The target is a transcriptional regulator of the BadM/Rrf2 family from Sporomusaceae; the sequence shown may be one domain of it. The binder is a nanobody, numbered sequentially along the chain shown.

Target sequence: MQFNQATDYAFRVIIHLAELPEGELANSQAIAEEQNIPIGFLQKIMRSLVKGELVKSYRGVDGGFVLATSAEKISLLDVIEVMEGPLDLQRCLKEESACTKGCNAKCPVHTSLAVIQANFTKALSEVNFAGLVGKYKEER

Starting nanobody, the first reference: EVQLVESGGGLVQAGGSLGLSCSASGLTDPFARMGWYRQAPGKQREFVARIRYTGLTSYADTVKGRFTISRDNAKNTVYLQMNSLKPEDTAVYYCSSTAFDNTEYWGQGTLVTVSS

Predicted structure:
């Protein structure tokens, strides 16, 4: 499984916004320059994050972007689902012909992958951006 | 077997308040997402509110500022506090929850009637 490039950049954007001093907004140009993201690509990512309610946009001369909620309420899973949609390892339900033993919908492989997916997605939901920002500070 | 059971529906006057709850049985792990949808007679089912495992909430524009969703992960229970109710909020309210393996569960619904 490999996340698309937009998702990788979205993680950087959320961390950047989580590190802002209280009361400070960030504009797209500043984020693009600091994170080395093409401005057109960043604007698309920001539209997705605003639509997903992870980021709030303010218009006007002092406008910009901030997190829509505290960083402790935003998990890796939340960002991934905004950028990728729901994760699903089980495309094999749609491709039953891949089973040479004629397994039905309760194939042991399918059942094992469902457990792995549940554990994987839960683990992603337990990592929040407040914790990630704290780790960056400790490593500096 | 996982079952979602809604409670708290009923008749209320316009401007009043009503609290809904939905409890899950048959699953001990928390859900990734829990939420509420509603369906008025002759209309399509529409999203009302959703709360994620971390407490991140989303609301339909028509209910923002009036409705509050919350959850208790230990009890696998989701709540919807509905304030400043209007006759157009009259609908059957359905609890919906998504497990971490993306399995979706639905309750049978509870009727909310808001009289003018």
């Amino acid at each position: 499984m490999q996340f698309n490039q937009a998702t990788d950049y979205a993680f950087r954007v959320i961390i950047h916004l989580a590190e802002l001093p209280e009361g400070e907004l960030a504009n797209s140009q500043a984020i693009a320059e600091e994170q080395n993201i093409p401005i057109g690509f960043l604007q698309k990512i920001m539209r997705s994050l605003v639509k997903g309610e992870l980021v709030k946009s303010y218009r006007g001369v002092d406008g910009g972007f901030v997190l829509a909620t505290s960083a402790e309420k935003i998990s890796l899973l939340d960002v991934i689902e905004v950028m990728e949609g729901p994760l699903d390892l089980q495309r094999c339900l749609k491709e039953e012909s891949a089973c040479t033993k004629g397994c039905n919908a309760k194939c042991p492989v399918h059942t094992s992958l469902a457990v792995i997916q549940a554990n994987f997605t839960k683990a992603l939901s337990e990592v929040n951006f407040a914790g990630l920002v704290g780790k960056y500070k400790e490593e500096r | 077997e996982v079952q979602l059971v809604e409670s708290g529906g009923g008749l209320v006057q316009a401007g009043g308040s009503l609290g809904l709850s939905c409890s899950a049985s048959g699953l001990t792990d928390p859900f990734a997402r829990m939420g509420w949808y509603r369906q008025a007679p002759g209309k399509q089912r529409e999203f009302v509110a959703r709360i994620r495992y971390t407490g991140l909430t989303s609301y339909a524009d028509t209910v923002k500022g009036r409705f509050t969703i919350s959850r208790d992960n230990a009890k696998n229970t989701v709540y919807l506090q509905m304030n400043s109710l209007k006759p157009e909020d009259t609908a059957v309210y359905y609890c919906s929850s998504t497990a971490f393996d993306n399995t979706e569960y639905w309750g049978q619904g509870t009727l909310v009637t808001v009289s003018s």

Nobody has made or tested any of these binders; the structures and the effects on binding are all computed predictions.

## Step 1: T54P + S58T

Both mutations fell in CDR2. The binder's Thr54 lay against the target's Lys73, with its side chain hydrogen-bonded to that residue's backbone and to Asp78. The binder's Ser58 hydrogen-bonded to the target's Glu53. The double mutant came out far behind in the prediction, and the reference was kept. The model gave no dependable placement for either new residue. Proline has no hydroxyl to replace threonine's hydrogen bonds, which may have contributed, but the two effects cannot be separated.

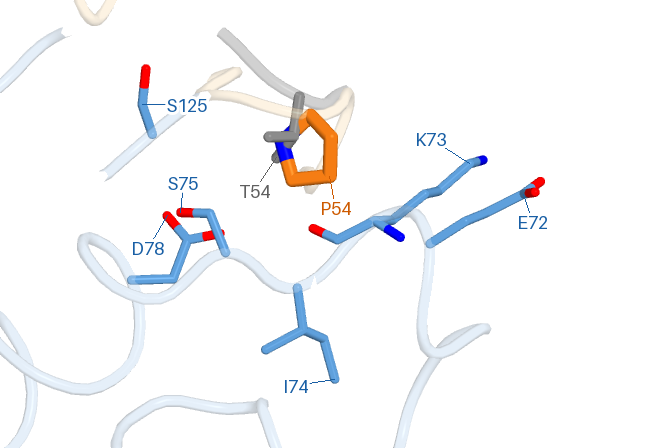
T54P, with the old side chain in gray, the new one in orange and target residues including Lys73 and Asp78 in blue; the variant is laid onto the earlier design's pose. The close-ups each come from a single predicted structure, whose polar contacts are dashed; the text follows the consensus of the predictions, so the two can differ.

## Step 2: T54A

This step changed Thr54 alone, again removing the residue that was hydrogen-bonded to the target's Lys73 backbone and Asp78. The mutation was predicted to be strongly harmful, so the reference stayed as it was. No trustworthy contacts were modelled for Ala54. Alanine is smaller and lacks the hydroxyl, so the lost hydrogen bonds probably mattered in this reference.

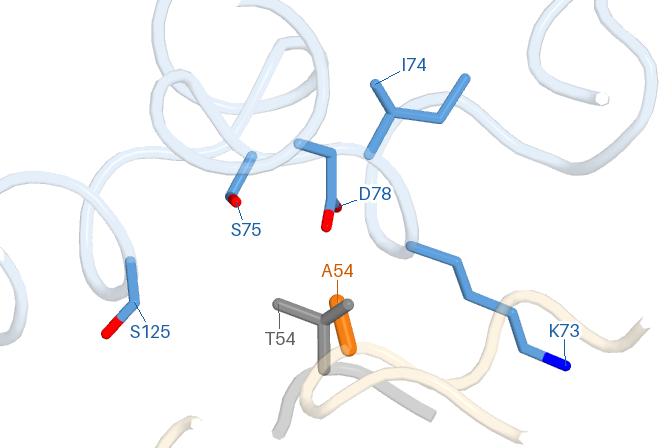
T54A, shown with target residues Lys73, Ile74, Ser75, Asp78 and Ser125.

## Step 3: F100Q

Phe100, in CDR3, rested on the target's Ala118, Thr121, Lys122 and Ser125, while its backbone hydrogen-bonded to Thr121. With glutamine there, the nanobody was much less likely to bind, by the model, and the mutation was dropped. Gln100 had no reliable modelled position. The likely reason is that a polar, non-aromatic side chain is a poor substitute for phenylalanine's broad hydrophobic surface.

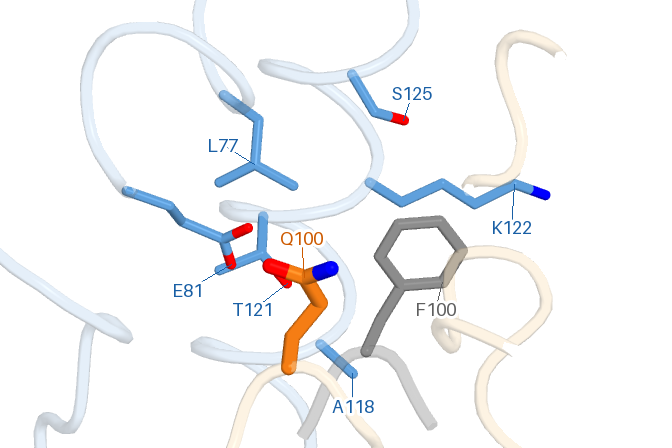
F100Q, laid onto the earlier design's pose, with target residues including Ala118, Thr121, Lys122 and Ser125.

## Step 4: T54I + D101E

Thr54 still held its contacts with the target's Lys73 and Asp78. In CDR3, the binder's Asp101 touched Ala118 and used its backbone to hydrogen-bond to Gln117. Together the mutations were expected to reduce affinity greatly, and neither was carried forward. The interface could not be modelled with confidence. Isoleucine, like the other replacements tried at position 54, cannot make threonine's side-chain hydrogen bonds, though the share due to D101E is unknown.

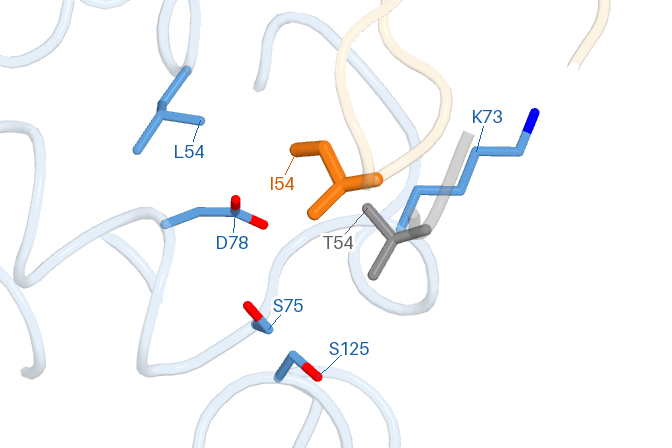
T54I, shown with target residues Leu54, Lys73, Ser75, Asp78 and Ser125.

## Step 5: R33K + T103R

Arg33, in CDR1, formed a salt bridge with the target's Glu81. Thr103, in CDR3, had no steady contact with the target. This pair came out ahead in the prediction and became the new reference. Lys33 kept the salt bridge, as its positive charge allows, and Arg103 made only slight contact with His110. Elsewhere, the binder's Lys64 lost its salt bridge with Glu53, and Asp101 no longer rested on Ala118. These contacts do not explain the gain, nor do they show which mutation was responsible.

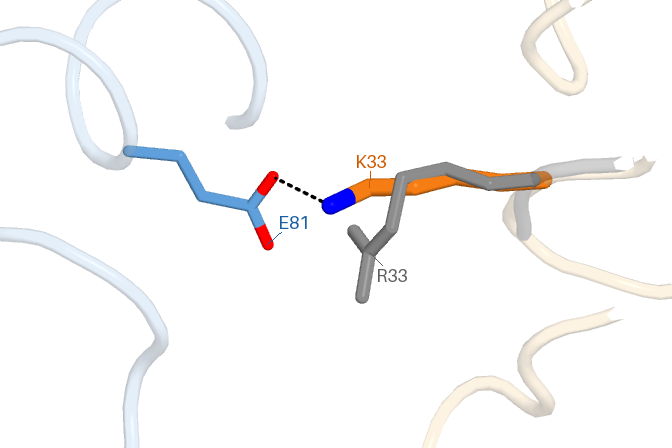
R33K, shown with the target's Glu81.

## Step 6: Y53F + F100L

In the new reference, the binder's Tyr53 in CDR2 lightly touched Lys122, Ser125 and Glu126. Phe100 lay against Leu77, Ala118, Thr121, Lys122 and Ser125, and kept its backbone hydrogen bond to Thr121. The double mutant was predicted to be much less likely to bind, and the reference did not change. Neither new side chain was placed reliably. Leucine is hydrophobic but lacks an aromatic ring, a possible reason, although Y53F may have contributed.

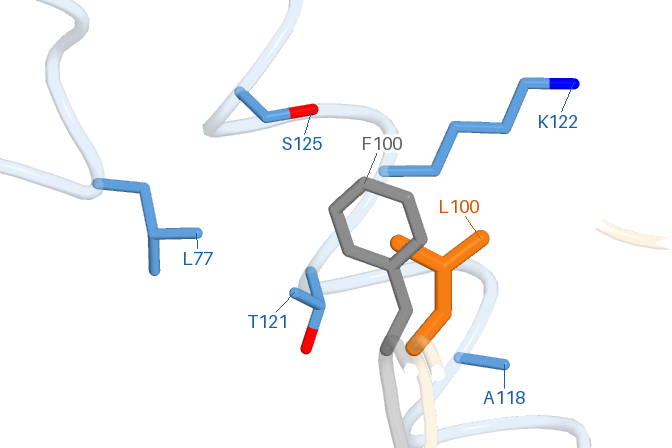
F100L, shown with target residues Leu77, Ala118, Thr121, Lys122 and Ser125.

## Step 7: L56F + S58T

Leu56 sat in CDR2 against the target's Leu54, Thr69 and Asp78, and nearby Ser58 hydrogen-bonded to Glu53. The model put this pair far behind, so both residues were retained. It offered no firm picture of the altered contacts. Both replacements are larger than the originals and may have fitted poorly, but the step does not show which did the harm.

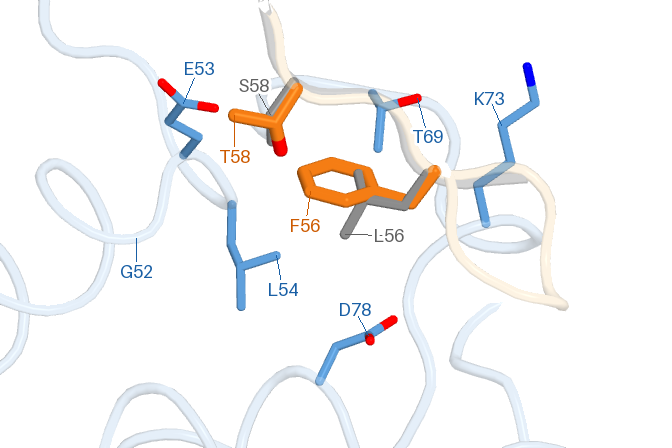
L56F and S58T, laid onto the earlier design's pose, with target residues including Glu53, Leu54, Thr69 and Asp78.

## Step 8: P30G + R52A

Pro30, in CDR1, made slight contact with the target's Lys122. Arg52, in CDR2, formed salt bridges with Asp78 and Glu81. The two mutations together were expected to enhance affinity, and the reference now included both. Gly30 made no steady contact, and Ala52 only grazed Asp78. In exchange, the binder's Asp29 settled against Lys122 and formed a backbone hydrogen bond to it, while Tyr53 rested on Ser125; Phe100 lost its contact with Ser125. The new contacts may have outweighed the lost salt bridges, but credit cannot be divided between the mutations.

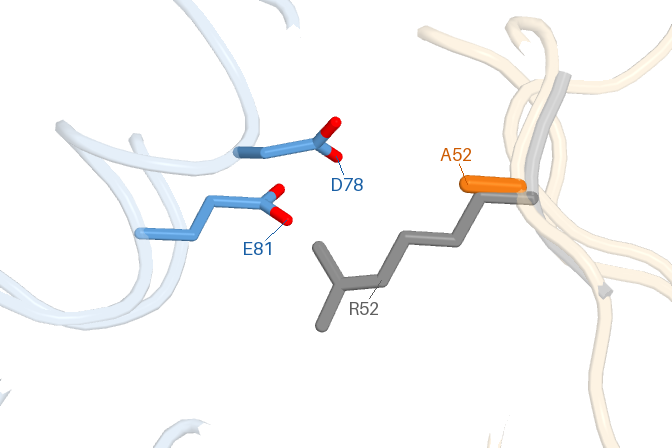
R52A, shown with the target's Asp78 and Glu81.

## Step 9: K33S + R103T

The reference had two salt bridges at these positions: Lys33 with the target's Glu81, and Arg103 with Glu96. Replacing both residues was predicted to be severely harmful, and the reference stood. No dependable contacts remained to be described. Serine and threonine carry no charge and cannot form salt bridges, which probably hurt, though the two losses were not tested separately.

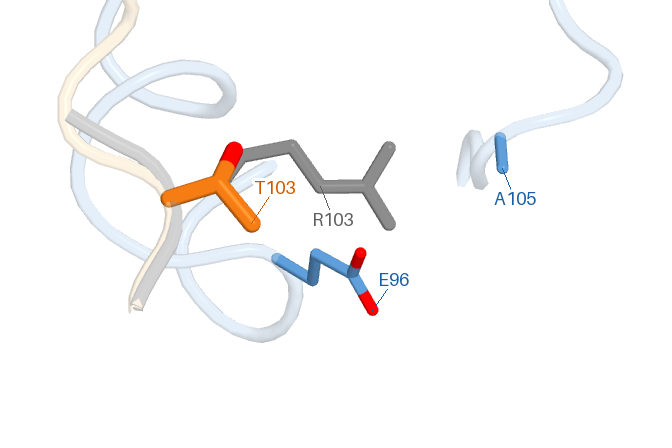
R103T, laid onto the earlier design's pose, with the target's Glu96 and Ala105.

## Step 10: G55M + N102S

Gly55, in CDR2, only skimmed the target's Lys73. In CDR3, the side chain of Asn102 hydrogen-bonded to the Leu87 backbone and to Asp88. The combination came out behind in the prediction and was not adopted. Met55 lay more fully against Lys73, and Ser102 kept both hydrogen bonds while adding one to Gln117. Tyr53, however, lost its contact with Ser125. That loss may have counted, but the contacts do not fully explain the result.

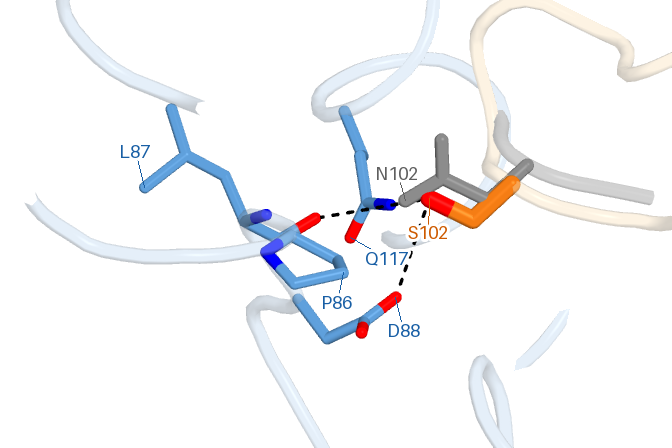
N102S, shown with target residues Pro86, Leu87, Asp88 and Gln117.

## Step 11: G55R

Here Gly55, still in slight contact with the target's Lys73, was changed alone. The arginine variant was less likely to bind, by the model, and glycine was kept. Arg55 touched Lys73 no more than glycine had. Asp101 exchanged contact with Ala114 for contact with Ala118, and Tyr53 again moved off Ser125. Arginine and lysine are both positively charged, so placing them close together was probably unfavorable.

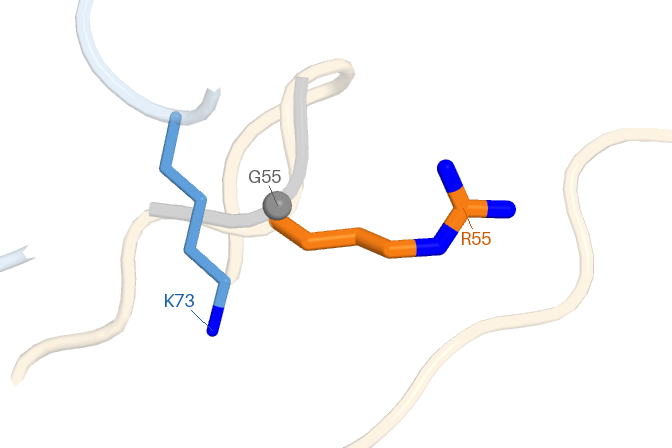
G55R, shown with the target's Lys73.

## Step 12: F100Y

Phe100 now rested on the target's Ala118, Thr121 and Lys122, with its backbone hydrogen-bonded to Thr121. Changing it to tyrosine was predicted to be harmful, and the reference remained in place. Tyr100 preserved all of those contacts, but Tyr53 lost Ser125 and Thr54 lost its hydrogen bond to Asp78. Tyrosine keeps the aromatic ring but adds a polar hydroxyl, which may suit this largely hydrophobic contact less well.

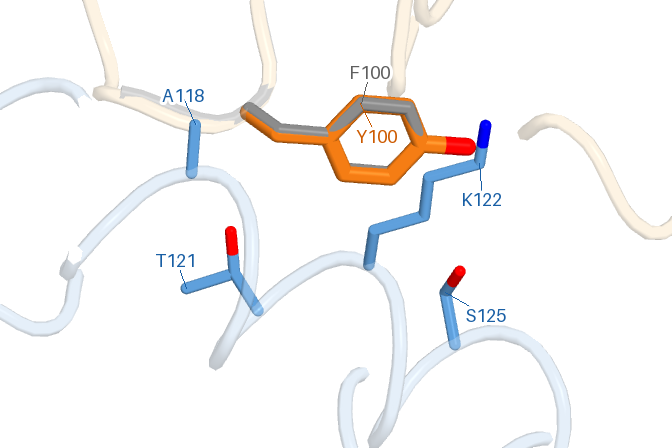
F100Y, shown with target residues Ala118, Thr121, Lys122 and Ser125.

## Step 13: S58T + F100L

Ser58 hydrogen-bonded to the target's Glu53, and Phe100 held its place on Ala118, Thr121 and Lys122. With both mutated, affinity was expected to fall sharply, and the pair was set aside. The model could not settle on an interface. Losing the aromatic ring at position 100 is again a plausible cause, but S58T may share the blame.

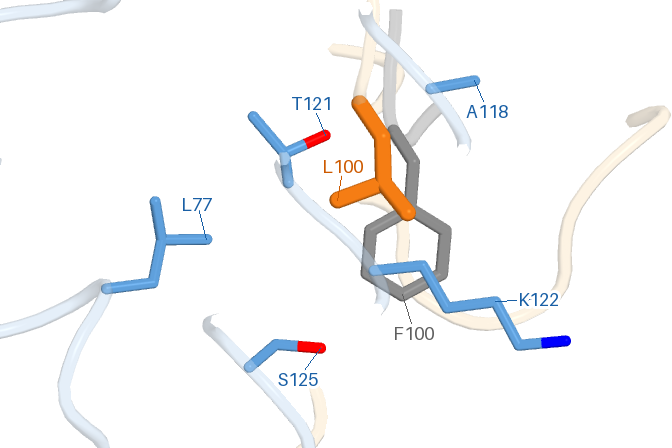
F100L, shown with target residues Leu77, Ala118, Thr121, Lys122 and Ser125.

## Step 14: Y53G + N102L

Tyr53 rested on the target's Ser125, while the side chain of Asn102 hydrogen-bonded to the Leu87 backbone and to Asp88. The double mutant came out behind in the prediction, leaving the reference unaltered. Gly53 made no steady contact. Leu102 lay against Asp88 and Gln117, but its nonpolar side chain cannot form hydrogen bonds. Bonds made by Asp29, Thr54 and Ser58 also disappeared, although Asp101 gained contact with Ala118. The likely reason is this broad loss of contacts, which cannot be assigned to either mutation.

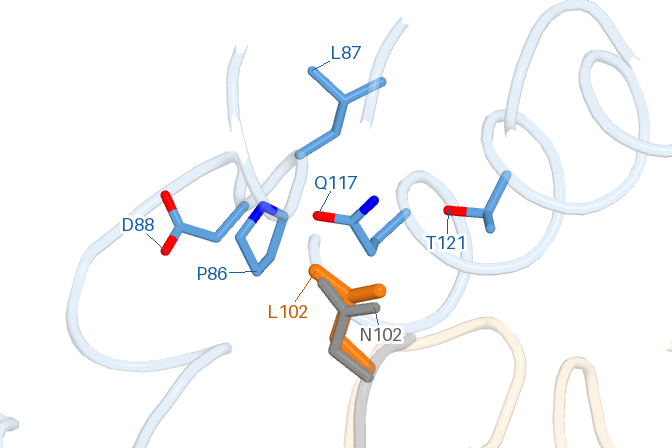
N102L, shown with target residues including Leu87, Asp88 and Gln117.

## Step 15: K33Y + R103N

These mutations replaced the two residues salt-bridged to the target: Lys33 to Glu81 and Arg103 to Glu96. The variant was judged much less likely to bind, and the reference kept both charges. Neither replacement could be placed with confidence. Tyrosine and asparagine lack the positive charge a salt bridge needs, which fits the result without showing which loss mattered more.

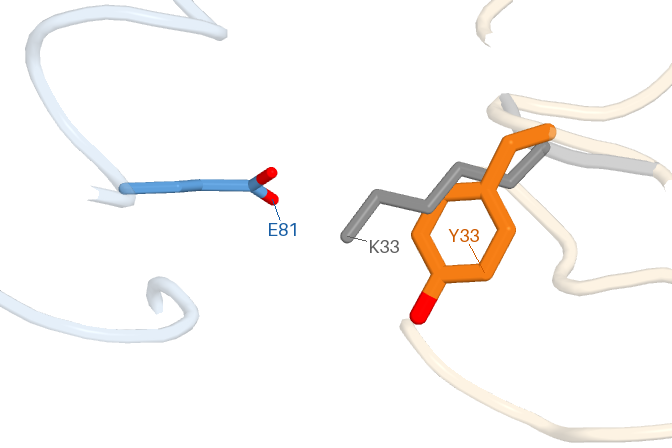
K33Y, laid onto the earlier design's pose, with the target's Glu81.

## Step 16: T54A

Thr54 was changed alone once more, now in a reference that also carried P30G, R33K, R52A and T103R. It still touched the target's Lys73 and hydrogen-bonded to that residue's backbone and to Asp78. This time the mutation was predicted to be helpful, and it was carried forward. Ala54 kept its contact with Lys73 but lost both hydrogen bonds, while Leu56 gained a backbone-to-backbone hydrogen bond with Lys73. That new bond may have compensated. The opposite outcome in the starting design suggests that the surrounding residues matter, though the contacts do not show which.

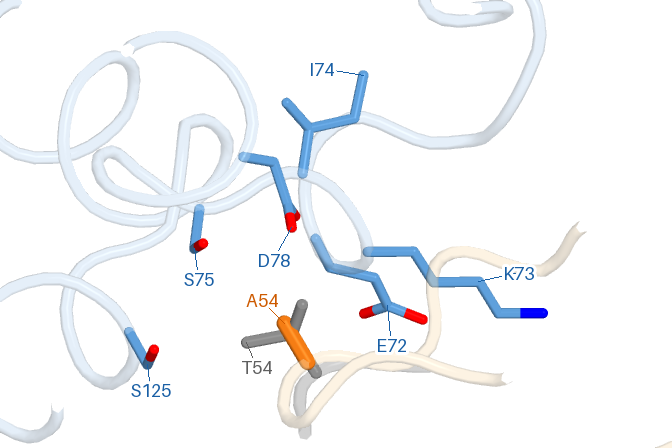
T54A in the later reference, shown with target residues including Lys73, Ser75 and Asp78.

## The final design

The last reference was the best design overall, predicted to be far ahead of the start. It carried P30G, R33K, R52A, T54A and T103R.

Final sequence: EVQLVESGGGLVQAGGSLGLSCSASGLTDGFAKMGWYRQAPGKQREFVARIAYAGLTSYADTVKGRFTISRDNAKNTVYLQMNSLKPEDTAVYYCSSTAFDNREYWGQGTLVTVSS

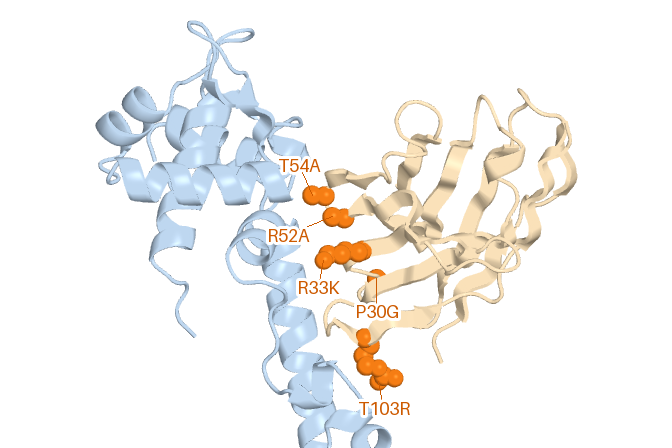
The whole final complex, with the target in pale blue, the binder in pale orange and the side chains that differ from the start as orange spheres.

## What this target wants from a binder

The predictions favor an aromatic, hydrophobic residue at position 100, set against the target's Ala118, Thr121 and Lys122. Phenylalanine outperformed glutamine and tyrosine in single mutations; leucine failed only in combinations. At position 33, a positive charge facing Glu81 looks valuable. Arginine and lysine both formed that salt bridge, whereas the variants with serine or tyrosine fell far behind, always with Arg103 replaced as well.

More positive charge is not always better. Arg52 could be given up alongside P30G, and arginine at position 55, near Lys73, was unfavorable. Glycine is the safer choice at 55, since methionine also fell behind, though only together with N102S.

Position 54 depends on its surroundings: threonine was favored in the starting design, and small alanine in the later one. Proline and isoleucine failed there, but only in pairs and only in the starting design.

Leu56 against Leu54 and Asp78, and Asn102 hydrogen-bonded near Leu87 and Asp88, are best retained, as are Tyr53, Ser58 and Asp101. The evidence for these five is weaker, because their replacements were tried only alongside other mutations. What to avoid most clearly is a polar group at position 100; losing the charge at 33 and adding bulk at 56 or 58 also look risky.